Target, a transport-associated OB type 2 domain-containing protein (possibly one domain of it): MFLPGERRGDELRTLLGAGTARAGDSGDGPVDVLLRPDDVTLAADGDTNAAVEWSRYEGGTRLYAARLDDGPLLKVRTNHETHLAPGERVSARITAGHPLAAFPRESA

Starting antibody Fv: VH: EVQLVESGGGLVQPGGSLRLSCAASGFTSIFSRDTWVRQAPGKGLEWVSYITRLYGLIYYADSVKGRFTISRDNSKNTLYLQMNSLRAEDTAVYYCARGDYNVGSTSFAVWGQGTLVTVSS VL: DIQMTQSPSSLSASVGDRVTITCQASQDTRTPVNWYQQKPGKAPKLLIYDTNKLHTGVPSRFSGSGSGTDFTFTISSLQPEDIATYYCQQRYEYIITFGQGTKVEIK

Co-folded model of the target and the binder:
């Protein structure tokens, strides 16, 4: 999915916290950040910013849908050991160990 | 740096209407909650409404829901609060506020000077 | 809805004293608390964000801590310019809530 962000140098700033920008995709300014479901972590502790709406089993992993307080429905893939109930408050954060693709977003 | 300037306050009779403006200058983060906060004389701070810049989500405090309408004109970089069916308890200084925001903060780092609204016969 | 209750409502202390203000949420939202200073006739000024982080330009004598329902704001050595009303603030989901304020005066 694409999540709106702001790029400054190598830093990407998003509703899910900070990430690292992949070189050469954009300069500074507004960007669309490409996030895969496994680039994000849900935790039942920490400073919460979302609520779980649903989840489903998908071939050895679980896909969660979490509604950001100020934003869209976010899809997050976890292992089978994570158990979060619908309505549960969670902390959704970028935890990718790799630079993220971020493409210039036209100002509007 | 961001500066916020409110205008449109004044004296109005109960049941009347008033429109507040908040002109912004300088860069505003796409993660901003463009917010109205009020303070009745001698009282504390009370959140009124906000609109998110990114998705245009709008929320109101229960005390004003149905009577107040928040809006934003991006071409003028101006936030509005249309206040209808005004009551004596709406008497307050109205501030606009925004987060100075690059990381998931819920705070308001930038405030205007406030504009006084007095609702009295 | 979440209520934020500050204690004390007012206090009087001497220059150099350690001042502590508490803020209690009616339930644990697991969201951060922010602290503001407001002087008479002025807009609020952000001091502490995300519970324990100093906003740019804020003197290091100000600090914040806490978790769960109990949050603390501390002035390690009160100065004359610290006379103000202090507010805690939290956002839970979409609702923004302020404490009722704590008025700080110098003896």
């Amino acid at each position: 999915m694409f999540l709106p962000g702001e790029r400054r140098g190598d830093e990407l700033r998003t509703l899910l916290g900070a990430g690292t920008a992949r070189a050469g995709d954009s300069g500074d300014g507004p960007v669309d950040v490409l996030l895969r479901p496994d680039d994000v972590t849900l935790a039942a502790d920490g400073d919460t910013n979302a609520a779980v709406e649903w989840s489903r089993y998908e071939g050895g992993t679980r896909l969660y849908a979490a509604r950001l307080d100020d934003g869209p429905l976010l899809k997050v893939r976890t292992n089978h050991e994570t158990h979060l109930a619908p309505g549960e408050r969670v902390s959704a954060r970028i935890t990718a160990g790799h630079p993220l693709a971020a493409f210039p977003r036209e100002s509007a | 740096e961001v500066q916020l300037v409110e205008s449109g306050g004044g004296l109005v009779q109960p049941g009347g209407s008033l429109r507040l403006s908040c002109a912004a200058s300088g860069f505003t983060s796409i993660f901003s909650r463009d917010t109205w906060v009020r303070q009745a004389p001698g009282k504390g701070l009370e959140w009124v409404s906000y609109i998110t810049r990114l998705y245009g989500l709008i929320y109101y405090a229960d005390s004003v829901k149905g009577r107040f309408t928040i809006s934003r004109d991006n071409s003028k970089n101006t936030l509005y609060l249309q206040m209808n069916s005004l009551r004596a308890e709406d008497t307050a200084v109205y501030y606009c506020a925004r987060g100075d925001y690059n990381v998931g903060s819920t705070s308001f780092a930038v405030w205007g000077q406030g504009t006084l609204v007095t609702v009295s016969s | 809805d979440i209520q934020m209750t500050q204690s004390p409502s007012s206090l009087s202390a001497s220059v150099g004293d350690r001042v502590t203000i508490t803020c209690q949420a009616s339930q644990d939202t697991r969201t951060p608390v922010n602290w503001y200073q407001q002087k008479p006739g002025k807009a609020p000024k952000l001091l502490i964000y995300d519970t324990n982080k100093l906003h740019t330009g804020v003197p290091s004598r100000f600090s914040g801590s806490g978790s769960g329902t109990d949050f603390t704001f501390t002035i390690s050595s009160l100065q004359p310019e610290d006379i103000a009303t202090y507010y805690c603030q939290q956002r839970y989901e979409y609702i923004i809530t302020f404490g009722q304020g704590t008025k700080v005066e110098i003896k």

The site comprises target strand residues, including Pro4 to Glu6, Arg13, Gly71 and Pro72, and loops carrying Leu15, Ala44 to Thr48, Asp69 and Asp70. Initially, heavy-chain CDR-H1 lies against target Glu6 and Arg13, CDR-H2 covers target Pro4 and Asp70, and light-chain CDR-L1 meets the target's Thr48 loop. Numbering is sequential along each chain. Every structure and outcome here is computed, and none is measured. Each variant is built on, and compared with, the best design so far, called the incumbent.

Swapping in heavy-chain Phe31 to Trp with light-chain Thr29 to Asp, Tyr92 to Phe and Glu93 to Asn is predicted to give a far weaker binder. Originally, Phe31 rests on target Gly5, Glu6 and Arg13 to Leu15, and the Thr29 backbone hydrogen-bonds to target Thr48, while the other two are peripheral. The variant cannot be placed reliably, and no single mutation can be blamed.

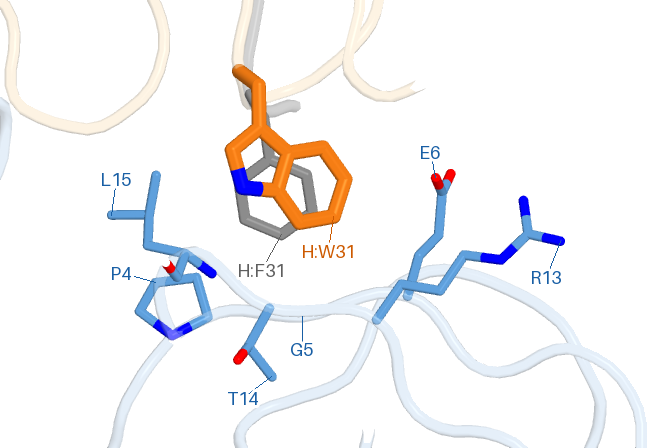
Heavy-chain Phe31 to Trp beside target Glu6, Arg13 and Leu15, with the old side chain gray, the new one orange and target residues blue. In every panel, a dashed line is a polar contact in that particular model; the text goes by what most predictions agree on, which may be fewer bonds.

Heavy-chain Ser29 to Arg sends predicted affinity sharply down. The serine only grazes target Glu6, and although arginine could in principle pair with that acid, no dependable complex emerges. Its length, or repulsion from nearby target arginines, may be responsible.

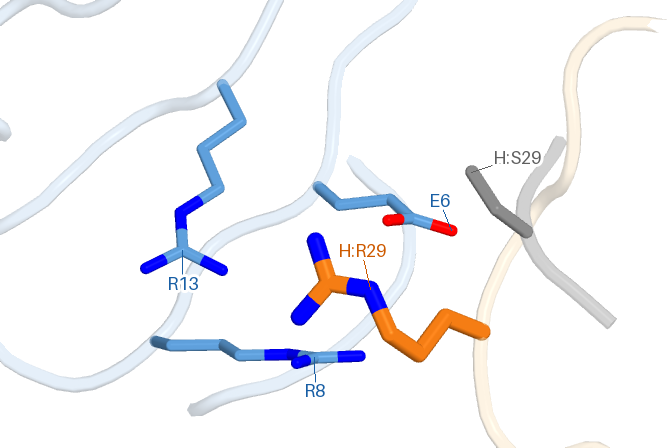
Heavy-chain Ser29 to Arg, overlaid on the earlier pose, near target Glu6, Arg8 and Arg13.

The computed verdict on heavy-chain Phe31 to Leu and Ser105 to Tyr, with light-chain Arg30 to Lys and Glu93 to Gly, is improved binding. Leu31 keeps target Arg13 to Leu15 but releases Gly5 and Glu6, which Tyr105 now brushes. Lys30 retains hydrogen bonds to target Ala44 and Thr48, gives up the one to Arg89 and adds packing on Asp45. Gly93 remains marginal, though removing an acid near target Asp69 may help.

Elsewhere, heavy-chain Tyr50 and Tyr59 gain hydrogen bonds to target Asp70 and the Asp69 backbone, respectively, while heavy-chain Asn102 loses its bond to target Arg13. Light-chain Arg91 trades its salt bridge with target Asp70 for Asp47 and Asp69. The mutations share the credit, and all four pass into the new incumbent.

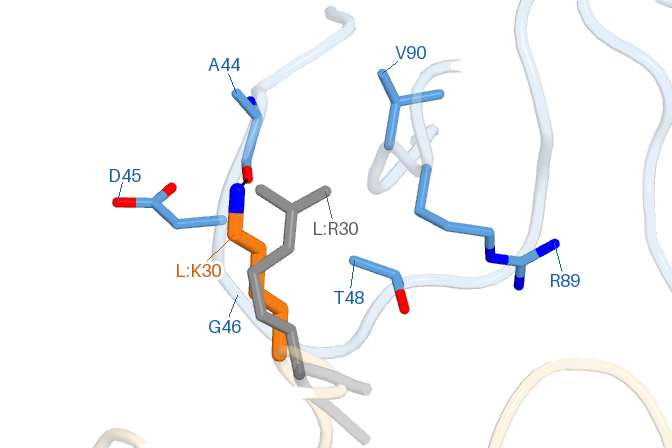
Light-chain Arg30 to Lys beside target Ala44, Asp45, Thr48 and Arg89.

Given light-chain Ile96 to Phe, predicted binding stays about level. Neither side chain holds a steady target contact. Heavy-chain Tyr101 shifts from target Arg8 and Arg13 toward Leu15 and Asp70, apparently an even exchange. The mutation is not retained.

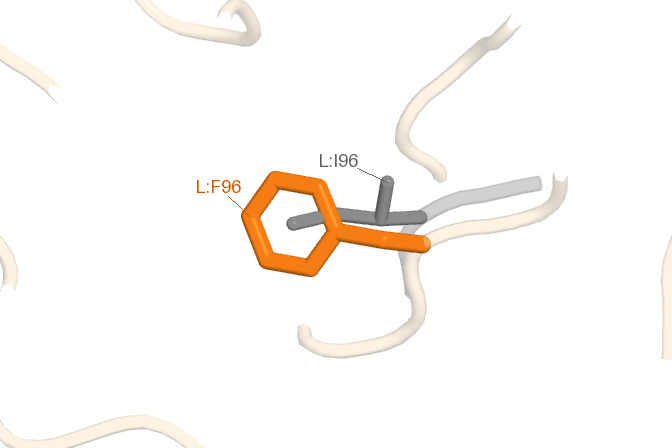
Light-chain Ile96 to Phe, with no target residue near enough to draw.

Following heavy-chain Phe27 to Asn, the target is predicted to be bound far worse than by the incumbent. The ring lies against target Glu6, whereas the small amide makes no lasting contact. Backbone hydrogen bonds from heavy-chain Tyr101 to target Arg13 and light-chain Thr29 to target Thr48 also disappear. The ring may support the shape of CDR-H1 as well as supplying contact surface.

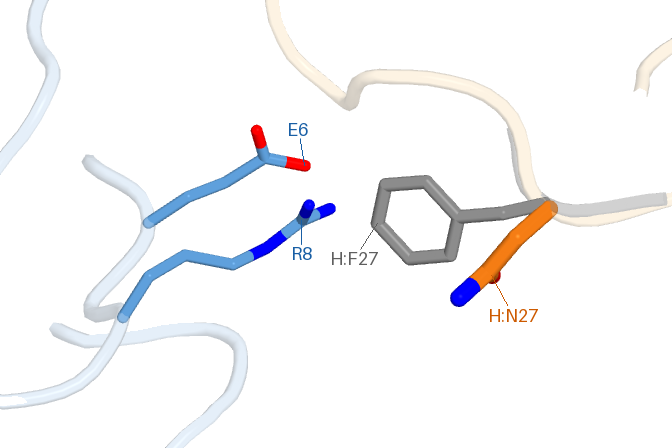
Heavy-chain Phe27 to Asn near target Glu6 and Arg8.

The modelled grip of the light-chain Pro32 to Asn variant loosens greatly. Packing against target Asp47 gives way to a hydrogen bond with Thr48. Heavy-chain Tyr50 loses its bond to target Asp70, and heavy-chain Leu31 leaves target Arg13. Proline restricts the backbone, so replacing it plausibly unsettles the fit more than the new bond can repay.

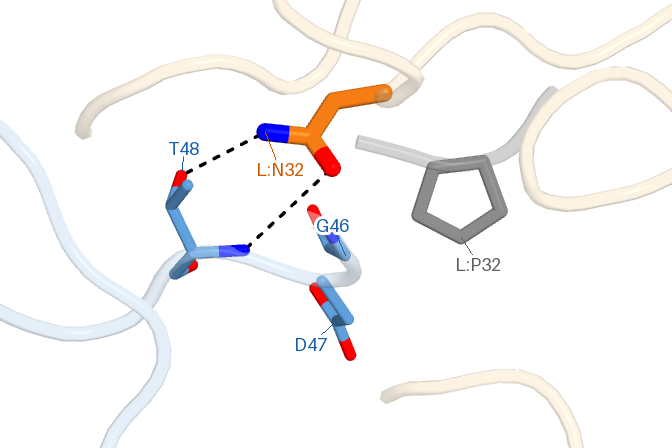
Light-chain Pro32 to Asn beside target Gly46, Asp47 and Thr48.

Introducing heavy-chain Ser29 to Arg, this time into the current incumbent, is expected to leave a far weaker binder. Here the serine hydrogen-bonds to target Glu6, and the arginine variant again lacks a trustworthy pose. The same result in both backgrounds suggests that this position poorly accommodates a long, charged side chain.

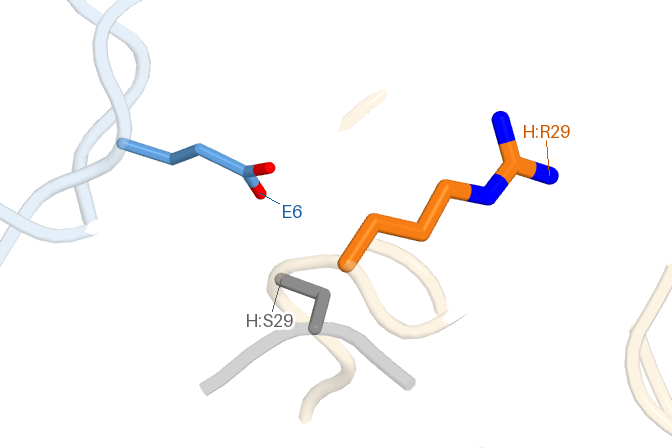
Heavy-chain Ser29 to Arg beside target Glu6.

For heavy-chain Tyr55 to Lys with light-chain Thr29 to Ser, Pro32 to Tyr and Arg91 to His, predicted affinity is steeply down. The mutations disturb both chains at once: Tyr55 covers target Gly71 and Pro72, Thr29 and Pro32 hold target Thr48 and Asp47, and Arg91 pairs with target Asp47 and Asp69. Histidine, being shorter and mostly neutral, is a poor substitute in salt bridges. The binding geometry is unresolved, however, and the individual costs are unknown.

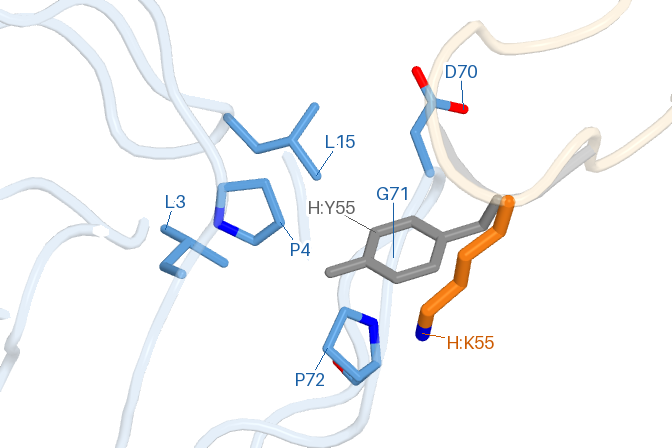
Heavy-chain Tyr55 to Lys, overlaid on the earlier pose, near target Pro4, Gly71 and Pro72.

The prediction for heavy-chain Tyr55 to His is greatly reduced binding. Tyrosine sits on target Gly71 and Pro72, but histidine merely skims Pro4, and the neighboring heavy-chain Leu54 loses target Leu15. Glycine and proline offer a good surface for a broad aromatic ring, which the smaller, more polar imidazole seems unable to cover.

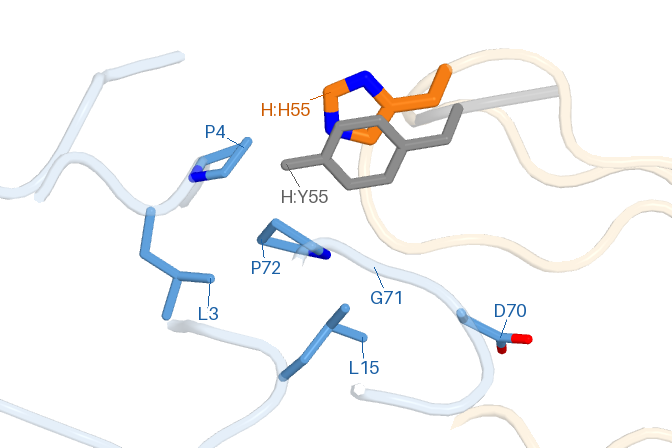
Heavy-chain Tyr55 to His near target Pro4, Gly71 and Pro72.

With heavy-chain Leu31 to Thr, computed binding drops steeply. Leucine spans target Arg13, Thr14 and Leu15, whereas threonine reaches only Leu15. Heavy-chain Tyr101 also loses target Arg8 and its backbone bond to Arg13, and new contacts from heavy-chain Tyr105 do not compensate. Threonine is probably too short and polar for this patch.

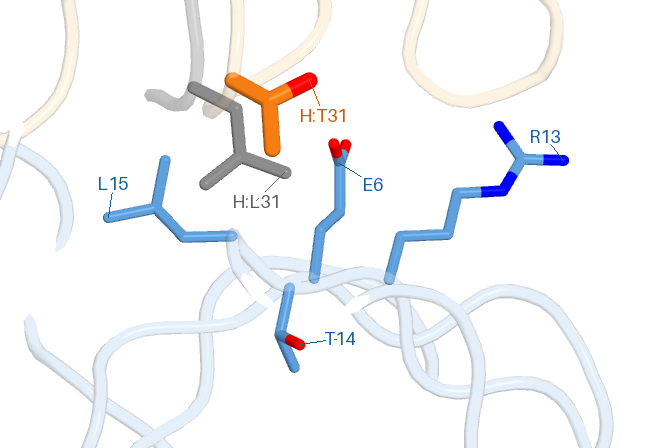
Heavy-chain Leu31 to Thr beside target Arg13, Thr14 and Leu15.

After heavy-chain Phe27 to Ser and Arg33 to Tyr, with light-chain Pro32 to Lys and Arg91 to Phe, modelled binding is far worse than the incumbent's. Both arginines form salt bridges that aromatic rings cannot reproduce, Arg33 with target Asp70 and Arg91 with target Asp47 and Asp69. Phe27 and Pro32, each already costly to replace alone, are also removed. No credible arrangement is found, so the arginines' share of the loss is uncertain.

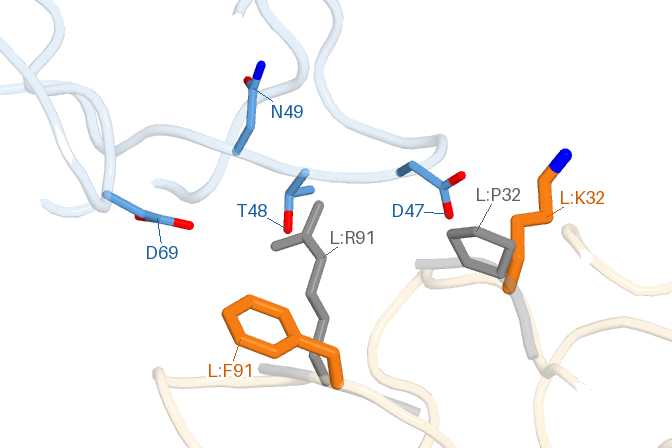
Light-chain Arg91 to Phe and Pro32 to Lys near target Asp47, Thr48 and Asp69.

The predicted grip of the light-chain Val33 to Ala variant tightens. Neither residue steadily touches the target, and the only contact change is loss of the light-chain Thr29 backbone bond to target Thr48. The contacts do not explain the gain, although a smaller side chain might let CDR-L1 settle differently. This variant becomes the incumbent.

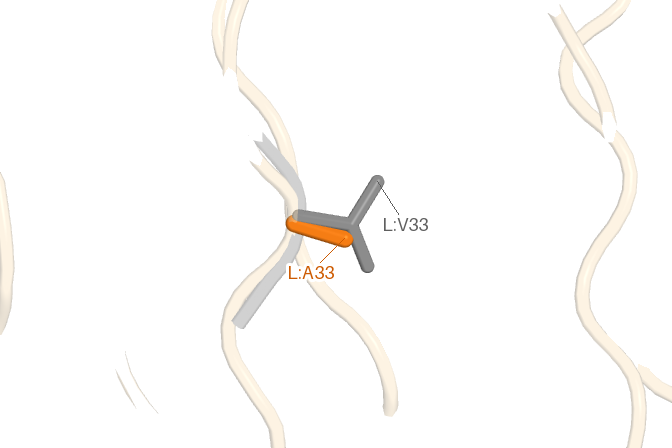
Light-chain Val33 to Ala, with no target residue close enough to show.

Swapping in heavy-chain Ser32 to Tyr and Arg53 to Tyr, with light-chain Tyr94 to Thr and Ile96 to Phe, is predicted to give a stronger binder. These positions have little direct involvement: Tyr53 loses a faint contact with target Ala108, Thr94 just reaches target Asp69, and Tyr32 and Phe96 have no steady contact.

Around them, heavy-chain Ile30 and Leu31 gain packing on target Glu6, and heavy-chain Tyr101 takes over target Leu15 from Leu31. Heavy-chain Arg33 loses its salt bridge to target Asp70, and heavy-chain Tyr59 its bond to target Asp69. The benefit is probably indirect and cannot be assigned to one mutation. All four are carried forward.

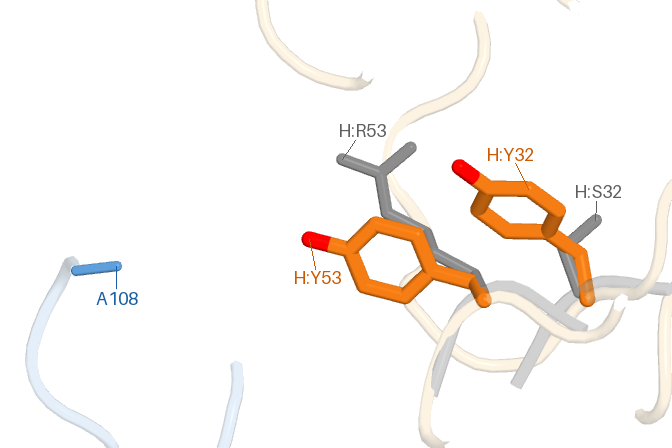
Heavy-chain Arg53 to Tyr and Ser32 to Tyr, shown with target Ala108.

Heavy-chain Ser29 to Phe, Leu31 to Trp, Arg33 to Asn and Leu57 to Ile together bring predicted affinity far down. Phe29 exchanges the hydrogen bond to target Glu6 for packing on Pro30, and Trp31 contacts target Gly5 in place of Glu6. Asn33 loses a slight contact with target Asp70, while Ile57 keeps Asp70 but not Gly71. Heavy-chain Ile30 also lets go of target Glu6 and Pro30. Bulky neighbors may be prying CDR-H1 away from that glutamate, though the effects are not separable.

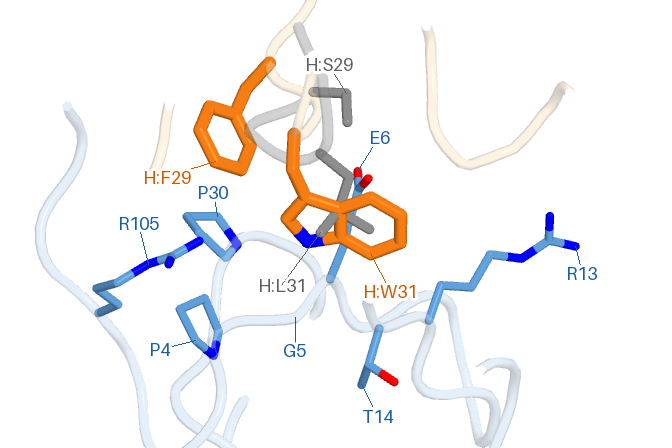
Heavy-chain Leu31 to Trp and Ser29 to Phe near target Gly5, Glu6, Arg13 and Pro30.

The computed verdict on light-chain Thr29 to Ser is essentially unchanged binding. Both residues only graze target Thr48, so the threonine methyl group appears to contribute little. The incumbent stands.

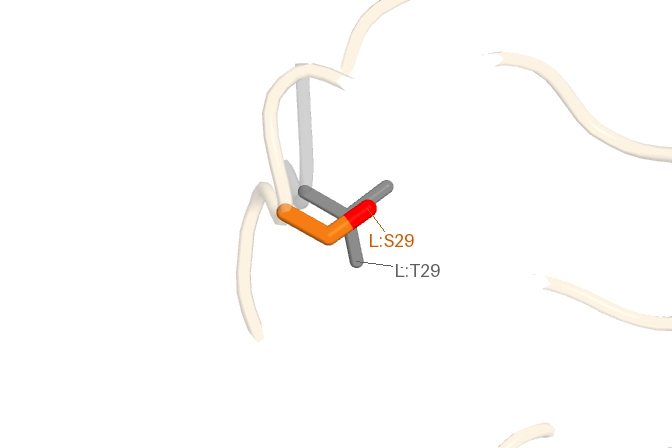
Light-chain Thr29 to Ser, with no target residue within drawing range.

Given heavy-chain Tyr55 to Arg, expected binding falls sharply. Firm packing on target Pro4, Gly71 and Pro72 dwindles to glancing contact. Heavy-chain Asn102 also leaves target Arg13, and heavy-chain Tyr105 loses a hydrogen bond to target Asp69. Together with the histidine result, this suggests that the position needs a broad, largely nonpolar face, which length and charge do not replace.

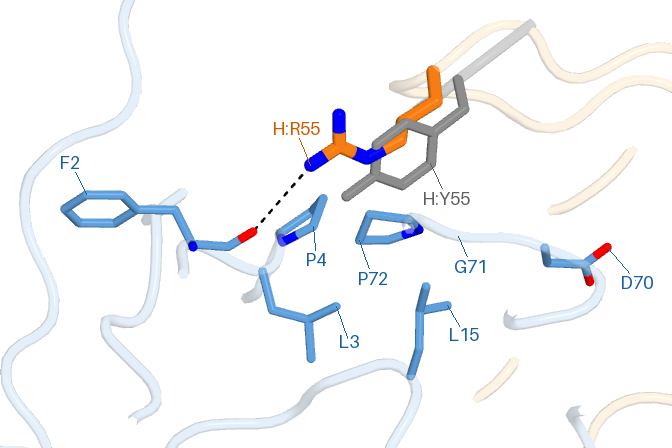
Heavy-chain Tyr55 to Arg near target Pro4, Gly71 and Pro72.

Following heavy-chain Thr52 to Gly, Leu54 to Arg and Leu57 to Ala, with light-chain Arg91 to Gly, the target is predicted to be bound far worse than by the incumbent. Thr52 and Leu57 pack against target Asp70, Arg91 now forms a salt bridge with it, and Leu54 rests on target Pro4. The variant strips side chains from around the acid and puts charge at a nonpolar contact. Either could account for the loss, but the pose is too uncertain to tell.

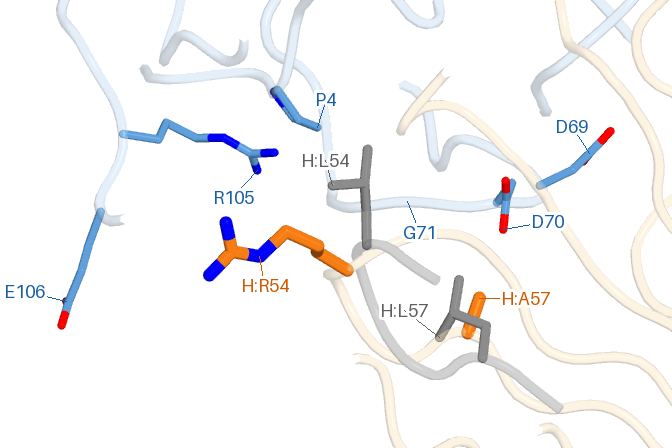
Heavy-chain Leu57 to Ala and Leu54 to Arg near target Pro4, Asp70 and Gly71.

The best design is the last incumbent, with a confidently modelled interface and far better predicted binding than the start. It carries heavy-chain Leu31, Tyr32, Tyr53 and Tyr105, and light-chain Lys30, Ala33, Gly93, Thr94 and Phe96.

Final sequence: VH: EVQLVESGGGLVQPGGSLRLSCAASGFTSILYRDTWVRQAPGKGLEWVSYITYLYGLIYYADSVKGRFTISRDNSKNTLYLQMNSLRAEDTAVYYCARGDYNVGYTSFAVWGQGTLVTVSS VL: DIQMTQSPSSLSASVGDRVTITCQASQDTKTPANWYQQKPGKAPKLLIYDTNKLHTGVPSRFSGSGSGTDFTFTISSLQPEDIATYYCQQRYGTIFTFGQGTKVEIK

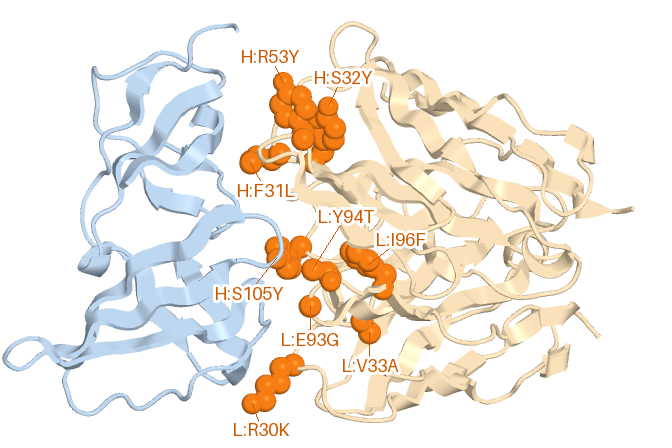
The final complex, with the target pale blue, the binder pale orange and side chains that differ from the start as orange spheres.

The predictions favor a binder that surrounds target Asp70 with hydrogen bonds from heavy-chain Tyr50 and Tyr101, packing from heavy-chain Thr52, Leu57 and Tyr105, and positive charge from light-chain Arg91, although none of these is tested alone. Target Pro4, Gly71 and Pro72 suit heavy-chain Tyr55, with Leu54 alongside on Pro4. The target's Glu6 and Arg13 region suits a small hydrogen-bonding residue at heavy-chain 29 and aliphatic side chains at 30 and 31. The target's Ala44 to Thr48 loop is held by light-chain Lys30 and Pro32, with alanine preferred over valine at light-chain 33.

The predictions disfavor arginine at heavy-chain 29, threonine at heavy-chain 31, and histidine or arginine at heavy-chain 55. Asparagine is costly in place of light-chain Pro32 or heavy-chain Phe27, even though Phe27 is not among the final contacts. Tryptophan at heavy-chain 31 and replacements of light-chain Arg91 also warrant caution, on the weaker evidence of combined mutations.